# Nanobody side chains against a thioesterase sheet

A tyrosine lying among acidic side chains and a lysine marks this site, a stretch of β-sheet on a thioesterase domain-containing protein from Pseudomonadota. The binder was a nanobody, numbered sequentially rather than by an antibody scheme. Every structure and outcome here was computed, and none was measured.

Target: MFFSDDIKDVAPYNFVLARFEIDFFSSLSFPGTVRAGVGVLRVGKTSLLLKQALFNPARCVAEAYSTIVATDPATGRPRELGDALRMQFRRWLLGPERPQID

Starting nanobody: EVQLVESGGGLVQPGGSLRLSCAASGFTISNYAMAWFRQAPGKEREFVAESSRRGRAFYGASVVGRFTMSRDDSKNTVYLQMNSLRAEDTAVYYCAALDVGRSIFIYDYWGQGTLVTVSS

Folding the sequences together gives this model.
Amino acid sequence: MFFSDDIKDVAPYNFVLARFEIDFFSSLSFPGTVRAGVGVLRVGKTSLLLKQALFNPARCVAEAYSTIVATDPATGRPRELGDALRMQFRRWLLGPERPQID
Amino acid sequence: EVQLVESGGGLVQPGGSLRLSCAASGFTISNYAMAWFRQAPGKEREFVAESSRRGRAFYGASVVGRFTMSRDDSKNTVYLQMNSLRAEDTAVYYCAALDVGRSIFIYDYWGQGTLVTVSS
């Protein structure tokens, strides 16, 4: 999602999963249908913290948090996110974007 | 009816410590991811920490290693232990709750905030 063609028009990056933590509350059967939710909890200097969840039709079956690090393809070292890329990720920040409608 | 009430803010010198509490009423936190955000004057609200429903804690880059979040579901309360405080930590700190069973995009409940001032 966050690595669309629009993102490909900026300086090249490799994105690596540095940390993944997941809790399962129910098992999933295959084949079957799940819905995935993902959002950005933090845009760091070289990294993103993502919040994720999986849902079957009845309930949330998994809750997860991922740290993804942008790296320089040539060196493998962390690379600062450019301004254009940071702006794209900020569009997906979780938090109080809208007030409750009453 | 539903409330999150933060407490424990105050004035502290650089290098000092504070412990914030957030007591929930009108709902039980056991089905919620609980979080701390902060907002300094003239700045956007910033993620500080989040505790998953199972009590795993995740931190903002500016606070990792200095702050520790915990939850006590039996007391319906979350805590933020803040150590090695810096002037840049001065902000109003907000507690928030997210029912992951409904969404991961919008925190359902927010507290009114507690002010932390780090100054010599």

Each variant was built on, and compared with, the best design so far, called the incumbent. All changes were in the nanobody.

## Phe58 to Tyr

Phe58 in CDR2 rested against target Glu21 and Tyr65. With Tyr there, predicted binding was stronger, and this became the incumbent. The ring kept both contacts, reached target Leu49 and gained a hydrogen bond to Glu21. That bond plausibly helped, although nanobody Arg53 lost its salt bridge to target Glu63.

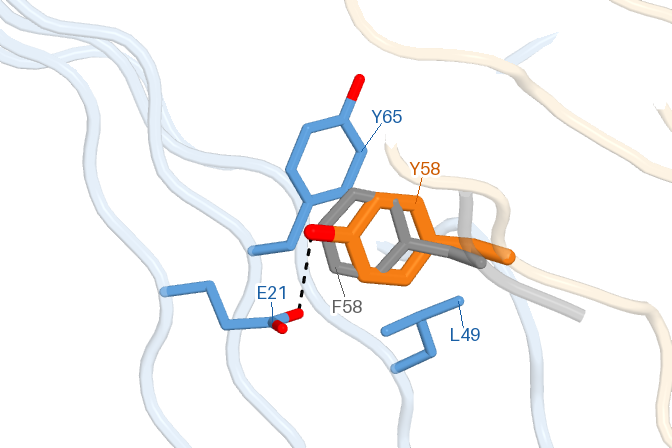
Phe58 to Tyr beside Glu21, Leu49 and Tyr65, with the old side chain gray, the new one orange and target residues blue. Only one of the repeated predictions is pictured each time, with dashes for its possible hydrogen bonds; the description keeps to bonds found in a majority of the models.

## Ile106 to Val

Ile106 in CDR3 had no consistent contact with the target. The change was predicted to be harmless but no gain, so it was not kept. Valine made no lasting contact either.

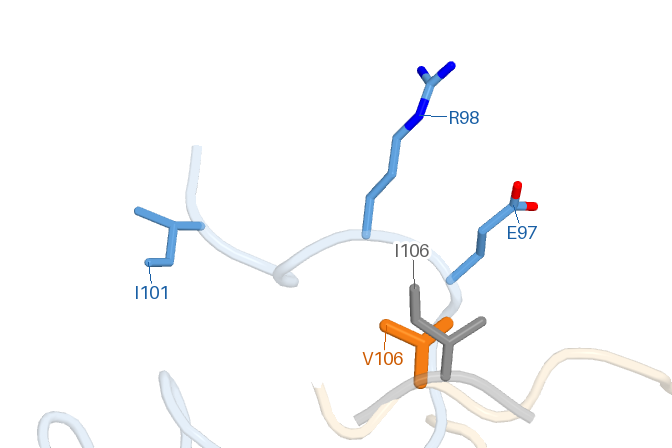
Ile106 to Val, with target Glu97, Arg98 and Ile101.

## Thr28 to Ser, Tyr58 to Phe

Thr28 in CDR1 had no regular target partner, while Tyr58 hydrogen-bonded to target Glu21. The variant scored far below the incumbent and had no reliable placement. It differed from the starting design only at Ser28, which casts suspicion there, but contacts offer no explanation.

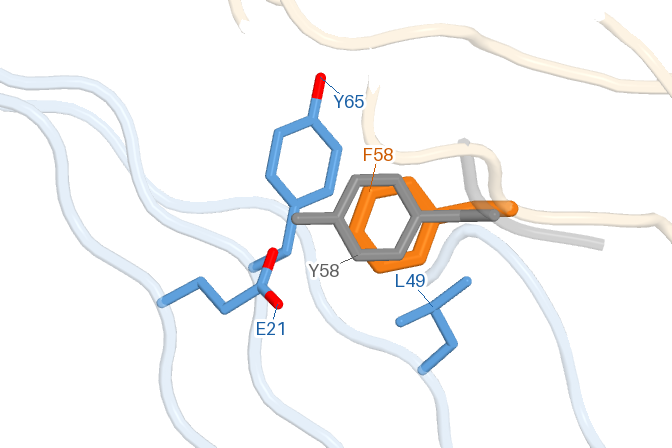
Tyr58 to Phe, with target Glu21, Leu49 and Tyr65.

## Arg56 to Tyr, Val100 to Phe

Arg56 in CDR2 formed salt bridges with target Glu21 and Asp23. Val100 in CDR3 touched target Cys60 and Glu63. Together the changes were predicted to impair binding. Phe100 added contacts with target Lys51 and Ala53, and Arg53 regained its salt bridge, but Tyr56 only grazed Asp23. Losing a positive charge beside two carboxylates probably outweighed the gains.

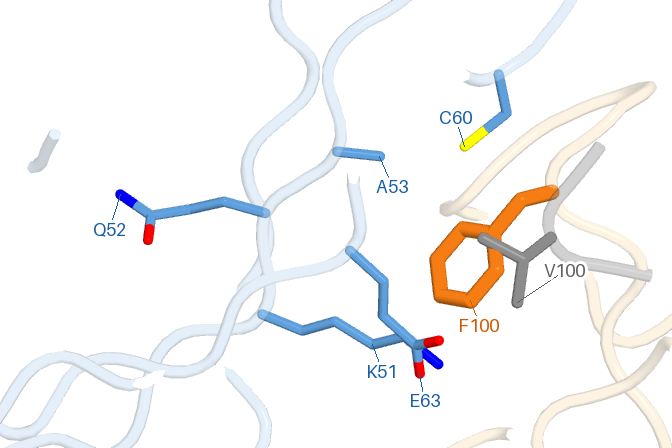
Val100 to Phe, with target Lys51, Ala53, Cys60 and Glu63.

## Ser52 to Asn, Tyr107 to Glu

Ser52 in CDR2 sat against target Tyr65, and Tyr107 in CDR3 against target Leu94 and Gly95. Predicted binding was far weaker, with no dependable complex. Asparagine may have crowded the tyrosine, or glutamate may have suited the nonpolar patch poorly.

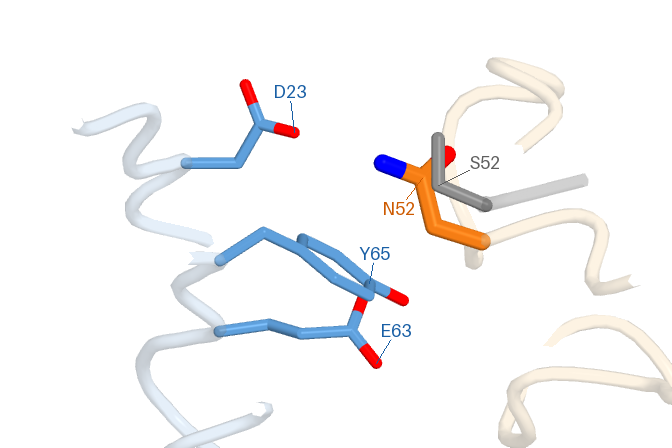
Ser52 to Asn, with target Asp23, Glu63 and Tyr65.

## Ser52 to Leu, Gly101 to His

Ser52 lay against target Tyr65, while Gly101 in CDR3 skimmed target Phe55, Arg59 and Cys60. This variant was predicted to bind far worse and could not be placed with confidence. Both changes added bulk, and either may have lacked room.

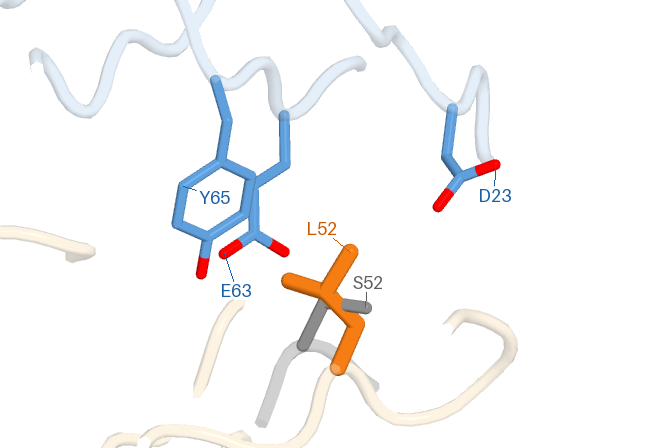
Ser52 to Leu, with target Asp23, Glu63 and Tyr65.

## Glu50 to Trp, Arg53 to Leu, Tyr59 to Gln

In CDR2, Glu50 made a salt bridge to target Lys51 and a hydrogen bond to Tyr65. Arg53 leaned on target Phe25, and the backbone of Tyr59 bonded to target Arg42. The trio was predicted to be very harmful, leaving no trustworthy pose. Replacing a well-paired carboxylate with a large indole was the likeliest cause, though it was not tested alone.

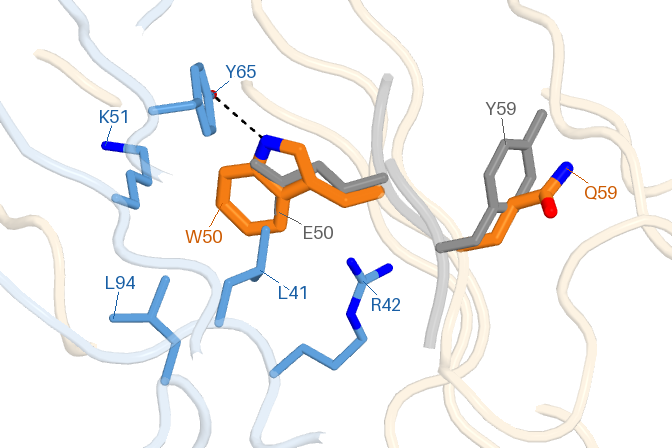
Glu50 to Trp and Tyr59 to Gln, with target Leu41, Arg42, Lys51 and Tyr65.

## Phe105 to Tyr

Phe105 in CDR3 covered target Gly37, Val38, Leu94 and Gln100. Tyrosine scored below the incumbent. It hydrogen-bonded to the Val38 backbone and touched target Ile101, but left Gly37 and Gln100, while nanobody Arg54 lost contact with target Phe25. The hydroxyl may have shifted the ring on this largely nonpolar patch.

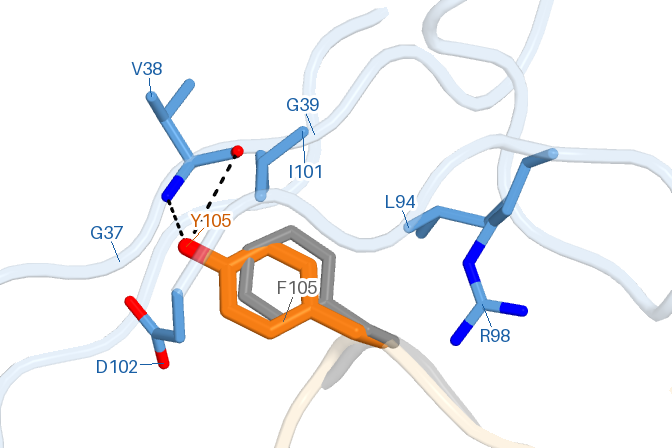
Phe105 to Tyr, with target Gly37, Val38, Leu94 and Ile101.

## Leu98 to Met

Leu98 in CDR3 lay against target Lys51. Methionine was predicted to improve binding and was carried forward. Its partner was still Lys51, so the contacts do not explain the gain, though a flexible, unbranched chain might fit the lysine better.

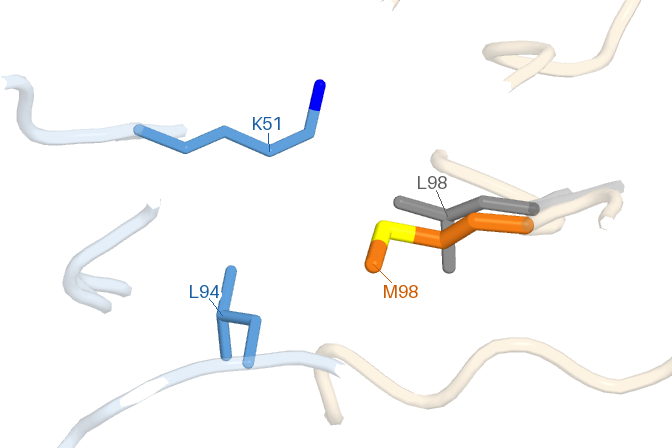
Leu98 to Met, with target Lys51 and Leu94.

## Ser51 to Leu, Phe105 to Leu

Ser51 in CDR2 had no stable target contact. Phe105 now touched target Gly37, Val38, Lys51, Gln52, Ala53 and Leu94. The pair scored above the incumbent and replaced it. Leu105 kept all those partners except Ala53, while Leu51 stayed off the interface. Nanobody Arg56 also gained packing against target Asp23, and Glu50 lost it against target Leu41. A better fit at 105 or a steadier CDR2 could account for the result.

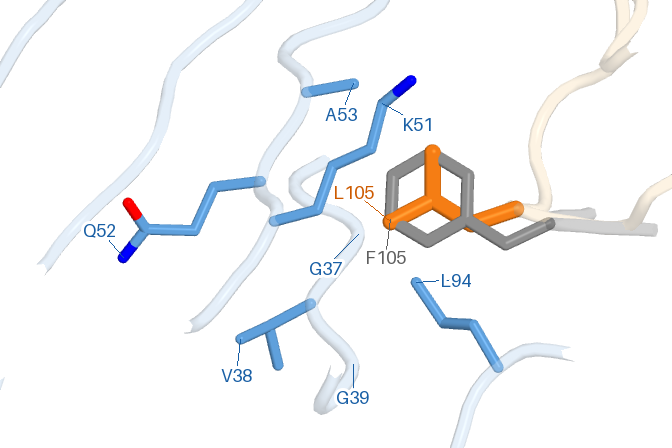
Phe105 to Leu, with target Gly37, Val38, Lys51, Gln52, Ala53 and Leu94.

## Ser52 to Asn, Tyr58 to Gly, Arg102 to Glu

Ser52 touched target Tyr65, Tyr58 spanned target Glu21, Leu49 and Tyr65, and Arg102 in CDR3 brushed target Phe55. Predicted binding was much weaker. Asn52 kept its contact and hydrogen-bonded to target Asp23, and Glu102 still brushed Phe55. Gly58 hardly reached Leu49, however, and nanobody Arg53 and Tyr59 lost their backbone hydrogen bonds to the target. Removing the ring probably cost most.

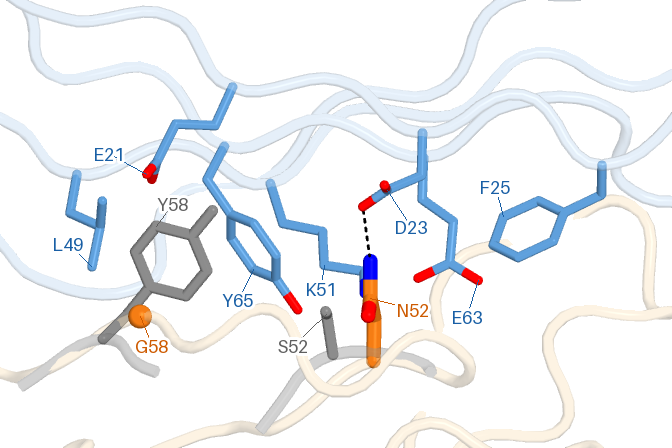
Ser52 to Asn and Tyr58 to Gly, with target Glu21, Asp23, Leu49 and Tyr65.

## Tyr59 to Ser, Arg102 to His, Ser103 to Ala

Tyr59 bonded to target Arg42 through its backbone, while Arg102 and Ser103 in CDR3 only glanced off target Phe55. The variant scored level with the incumbent, which stayed. Ser59 kept the bond, and His102 and Ala103 remained peripheral, suggesting that these side chains contributed little.

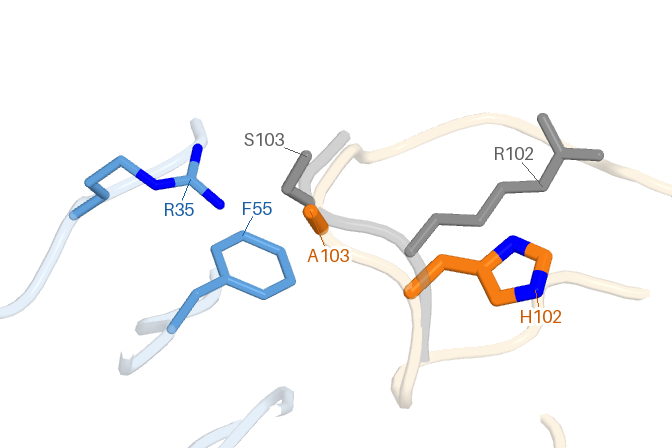
Ser103 to Ala and Arg102 to His, with target Arg35 and Phe55.

## Tyr58 to Asn, Leu105 to Trp

Tyr58 lay across target Glu21, Leu49 and Tyr65, and Leu105 occupied the patch around target Val38. These changes were predicted to impair binding severely, and no convincing pose emerged. Asparagine lacks the ring's broad surface, and tryptophan may have been too large.

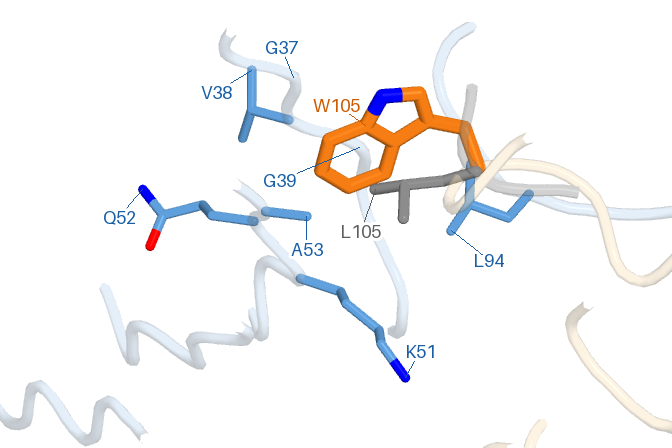
Leu105 to Trp, with target Gly37, Val38, Lys51 and Leu94.

## Tyr58 to Phe, Tyr59 to Gln, Val100 to Pro

Tyr58 and the Tyr59 backbone hydrogen-bonded to target Glu21 and Arg42, respectively. Val100 by now only grazed target Phe55, Cys60 and Glu63. The combination was predicted to bind better and became the incumbent.

Phe58 kept its packing without the hydrogen bond, Gln59 kept the backbone bond, and framework Ala61 gained contact with Arg42. Pro100 formed a main-chain hydrogen bond with Cys60. Proline may have held CDR3 in a suitable shape, but its share of the gain was not isolated.

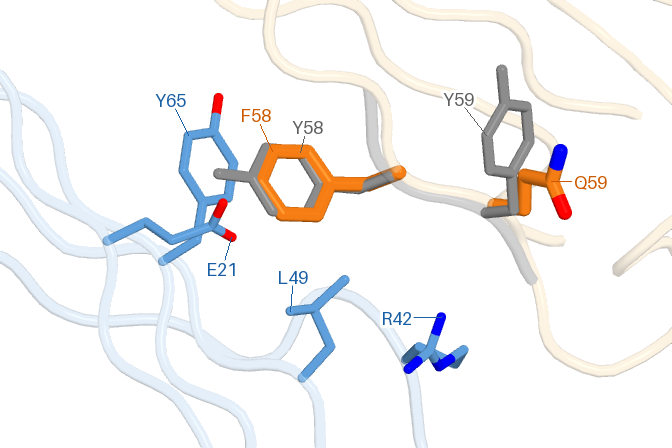
Tyr58 to Phe and Tyr59 to Gln, with target Glu21, Arg42, Leu49 and Tyr65.

## Met98 to Ile, Pro100 to Val, Leu105 to Phe

Met98 touched target Lys51, Pro100 bonded to target Cys60, and Leu105 covered the patch at target Val38. The variant fell far below the incumbent in score, with its placement unresolved. Val100 and Phe105 had both appeared in docked designs, so β-branched Ile98 or the combination may have been responsible.

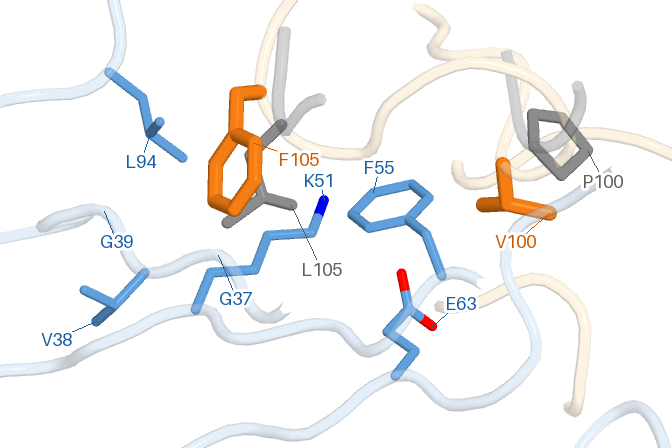
Leu105 to Phe and Pro100 to Val, with target Val38, Lys51, Phe55, Glu63 and Leu94.

## Ser52 to Gly, Tyr107 to Phe

Ser52 rested on target Tyr65, and Tyr107 now on target Leu41. The pair was predicted to be harmful. Phe107 kept Leu41 and added target Leu94, but Gly52 scarcely reached Tyr65, and framework Arg45 lost contact with target Pro96. Glycine may have left a gap or loosened CDR2.

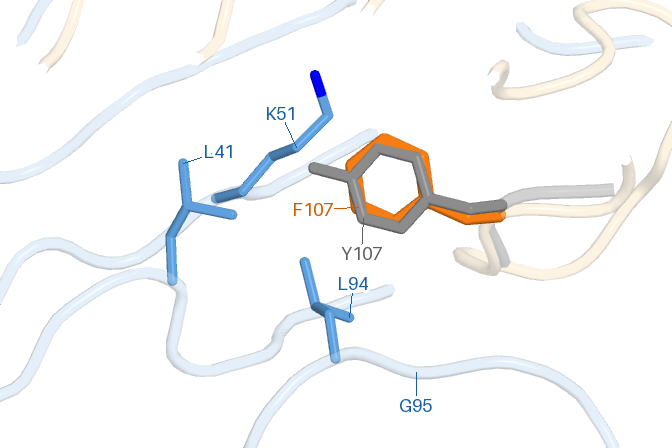
Tyr107 to Phe, with target Leu41, Lys51, Leu94 and Gly95.

## Ser52 to Phe, Pro100 to Val, Ile104 to Phe

Ser52 contacted target Tyr65, Pro100 bonded to target Cys60, and Ile104 in CDR3 lightly touched target Arg35 and Phe55. Predicted binding was far weaker, and no credible complex formed. A ring at 52 could have crowded Tyr65, though the other changes may have contributed.

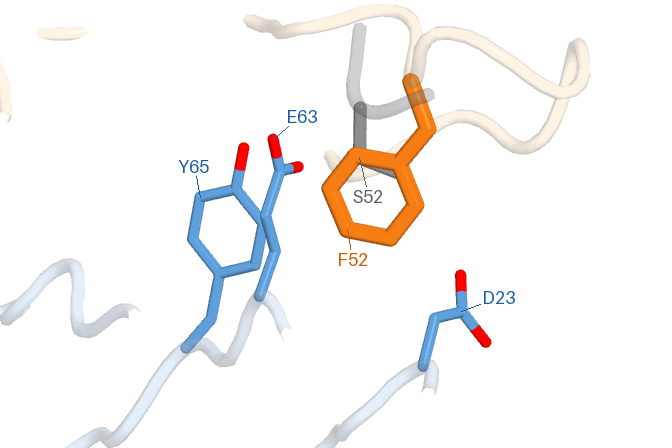
Ser52 to Phe, with target Asp23, Glu63 and Tyr65.

## The resulting design

The best design carried Ser51 to Leu, Tyr59 to Gln, Leu98 to Met, Val100 to Pro and Phe105 to Leu, with position 58 back at Phe. It scored far above the start, with a confidently modelled interface.

Final nanobody: EVQLVESGGGLVQPGGSLRLSCAASGFTISNYAMAWFRQAPGKEREFVAELSRRGRAFQGASVVGRFTMSRDDSKNTVYLQMNSLRAEDTAVYYCAAMDPGRSILIYDYWGQGTLVTVSS

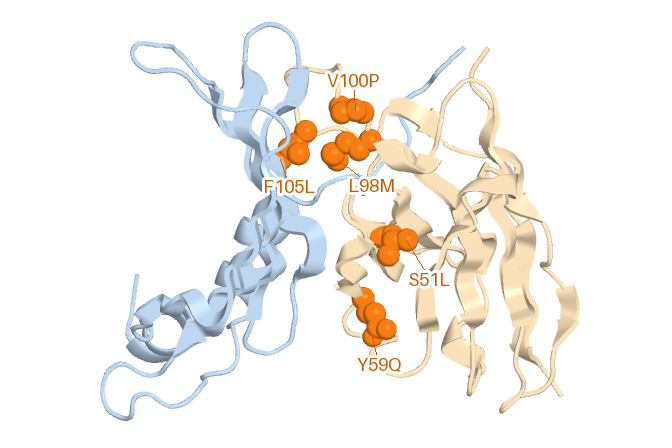
The final complex, with the target pale blue, the nanobody pale orange and side chains that differ from the start as orange spheres.

## What this target wants

The predictions favored a CDR2 that surrounded target Tyr65 and matched the nearby charges. Glu50 paired with target Lys51, Arg56 with target Glu21 and Asp23, and Arg53 and Arg54 lay against target Phe25. Position 58 suited an aromatic ring, either Tyr or Phe. Serine was preferred at 52: every variant replacing it lost ground, though always with other changes present. Position 59 bonded through its backbone and accepted varied side chains.

In CDR3, the models favored Met98 against target Lys51 and, less certainly, Pro100 beside target Cys60 and Leu105 over target Val38 and Leu94. Positions 102, 103 and 106 appeared tolerant. Framework Glu44, Arg45, Phe47 and Trp110 extended the interface to target Leu41, Arg90 and the loop around Pro96.

The predictions argued against Tyr at 105 and, from combined changes, against removing the charges at 50 and 56, losing the ring at 58, or adding bulk at 52 and 105. A new hydrogen bond alone did not guarantee stronger predicted binding.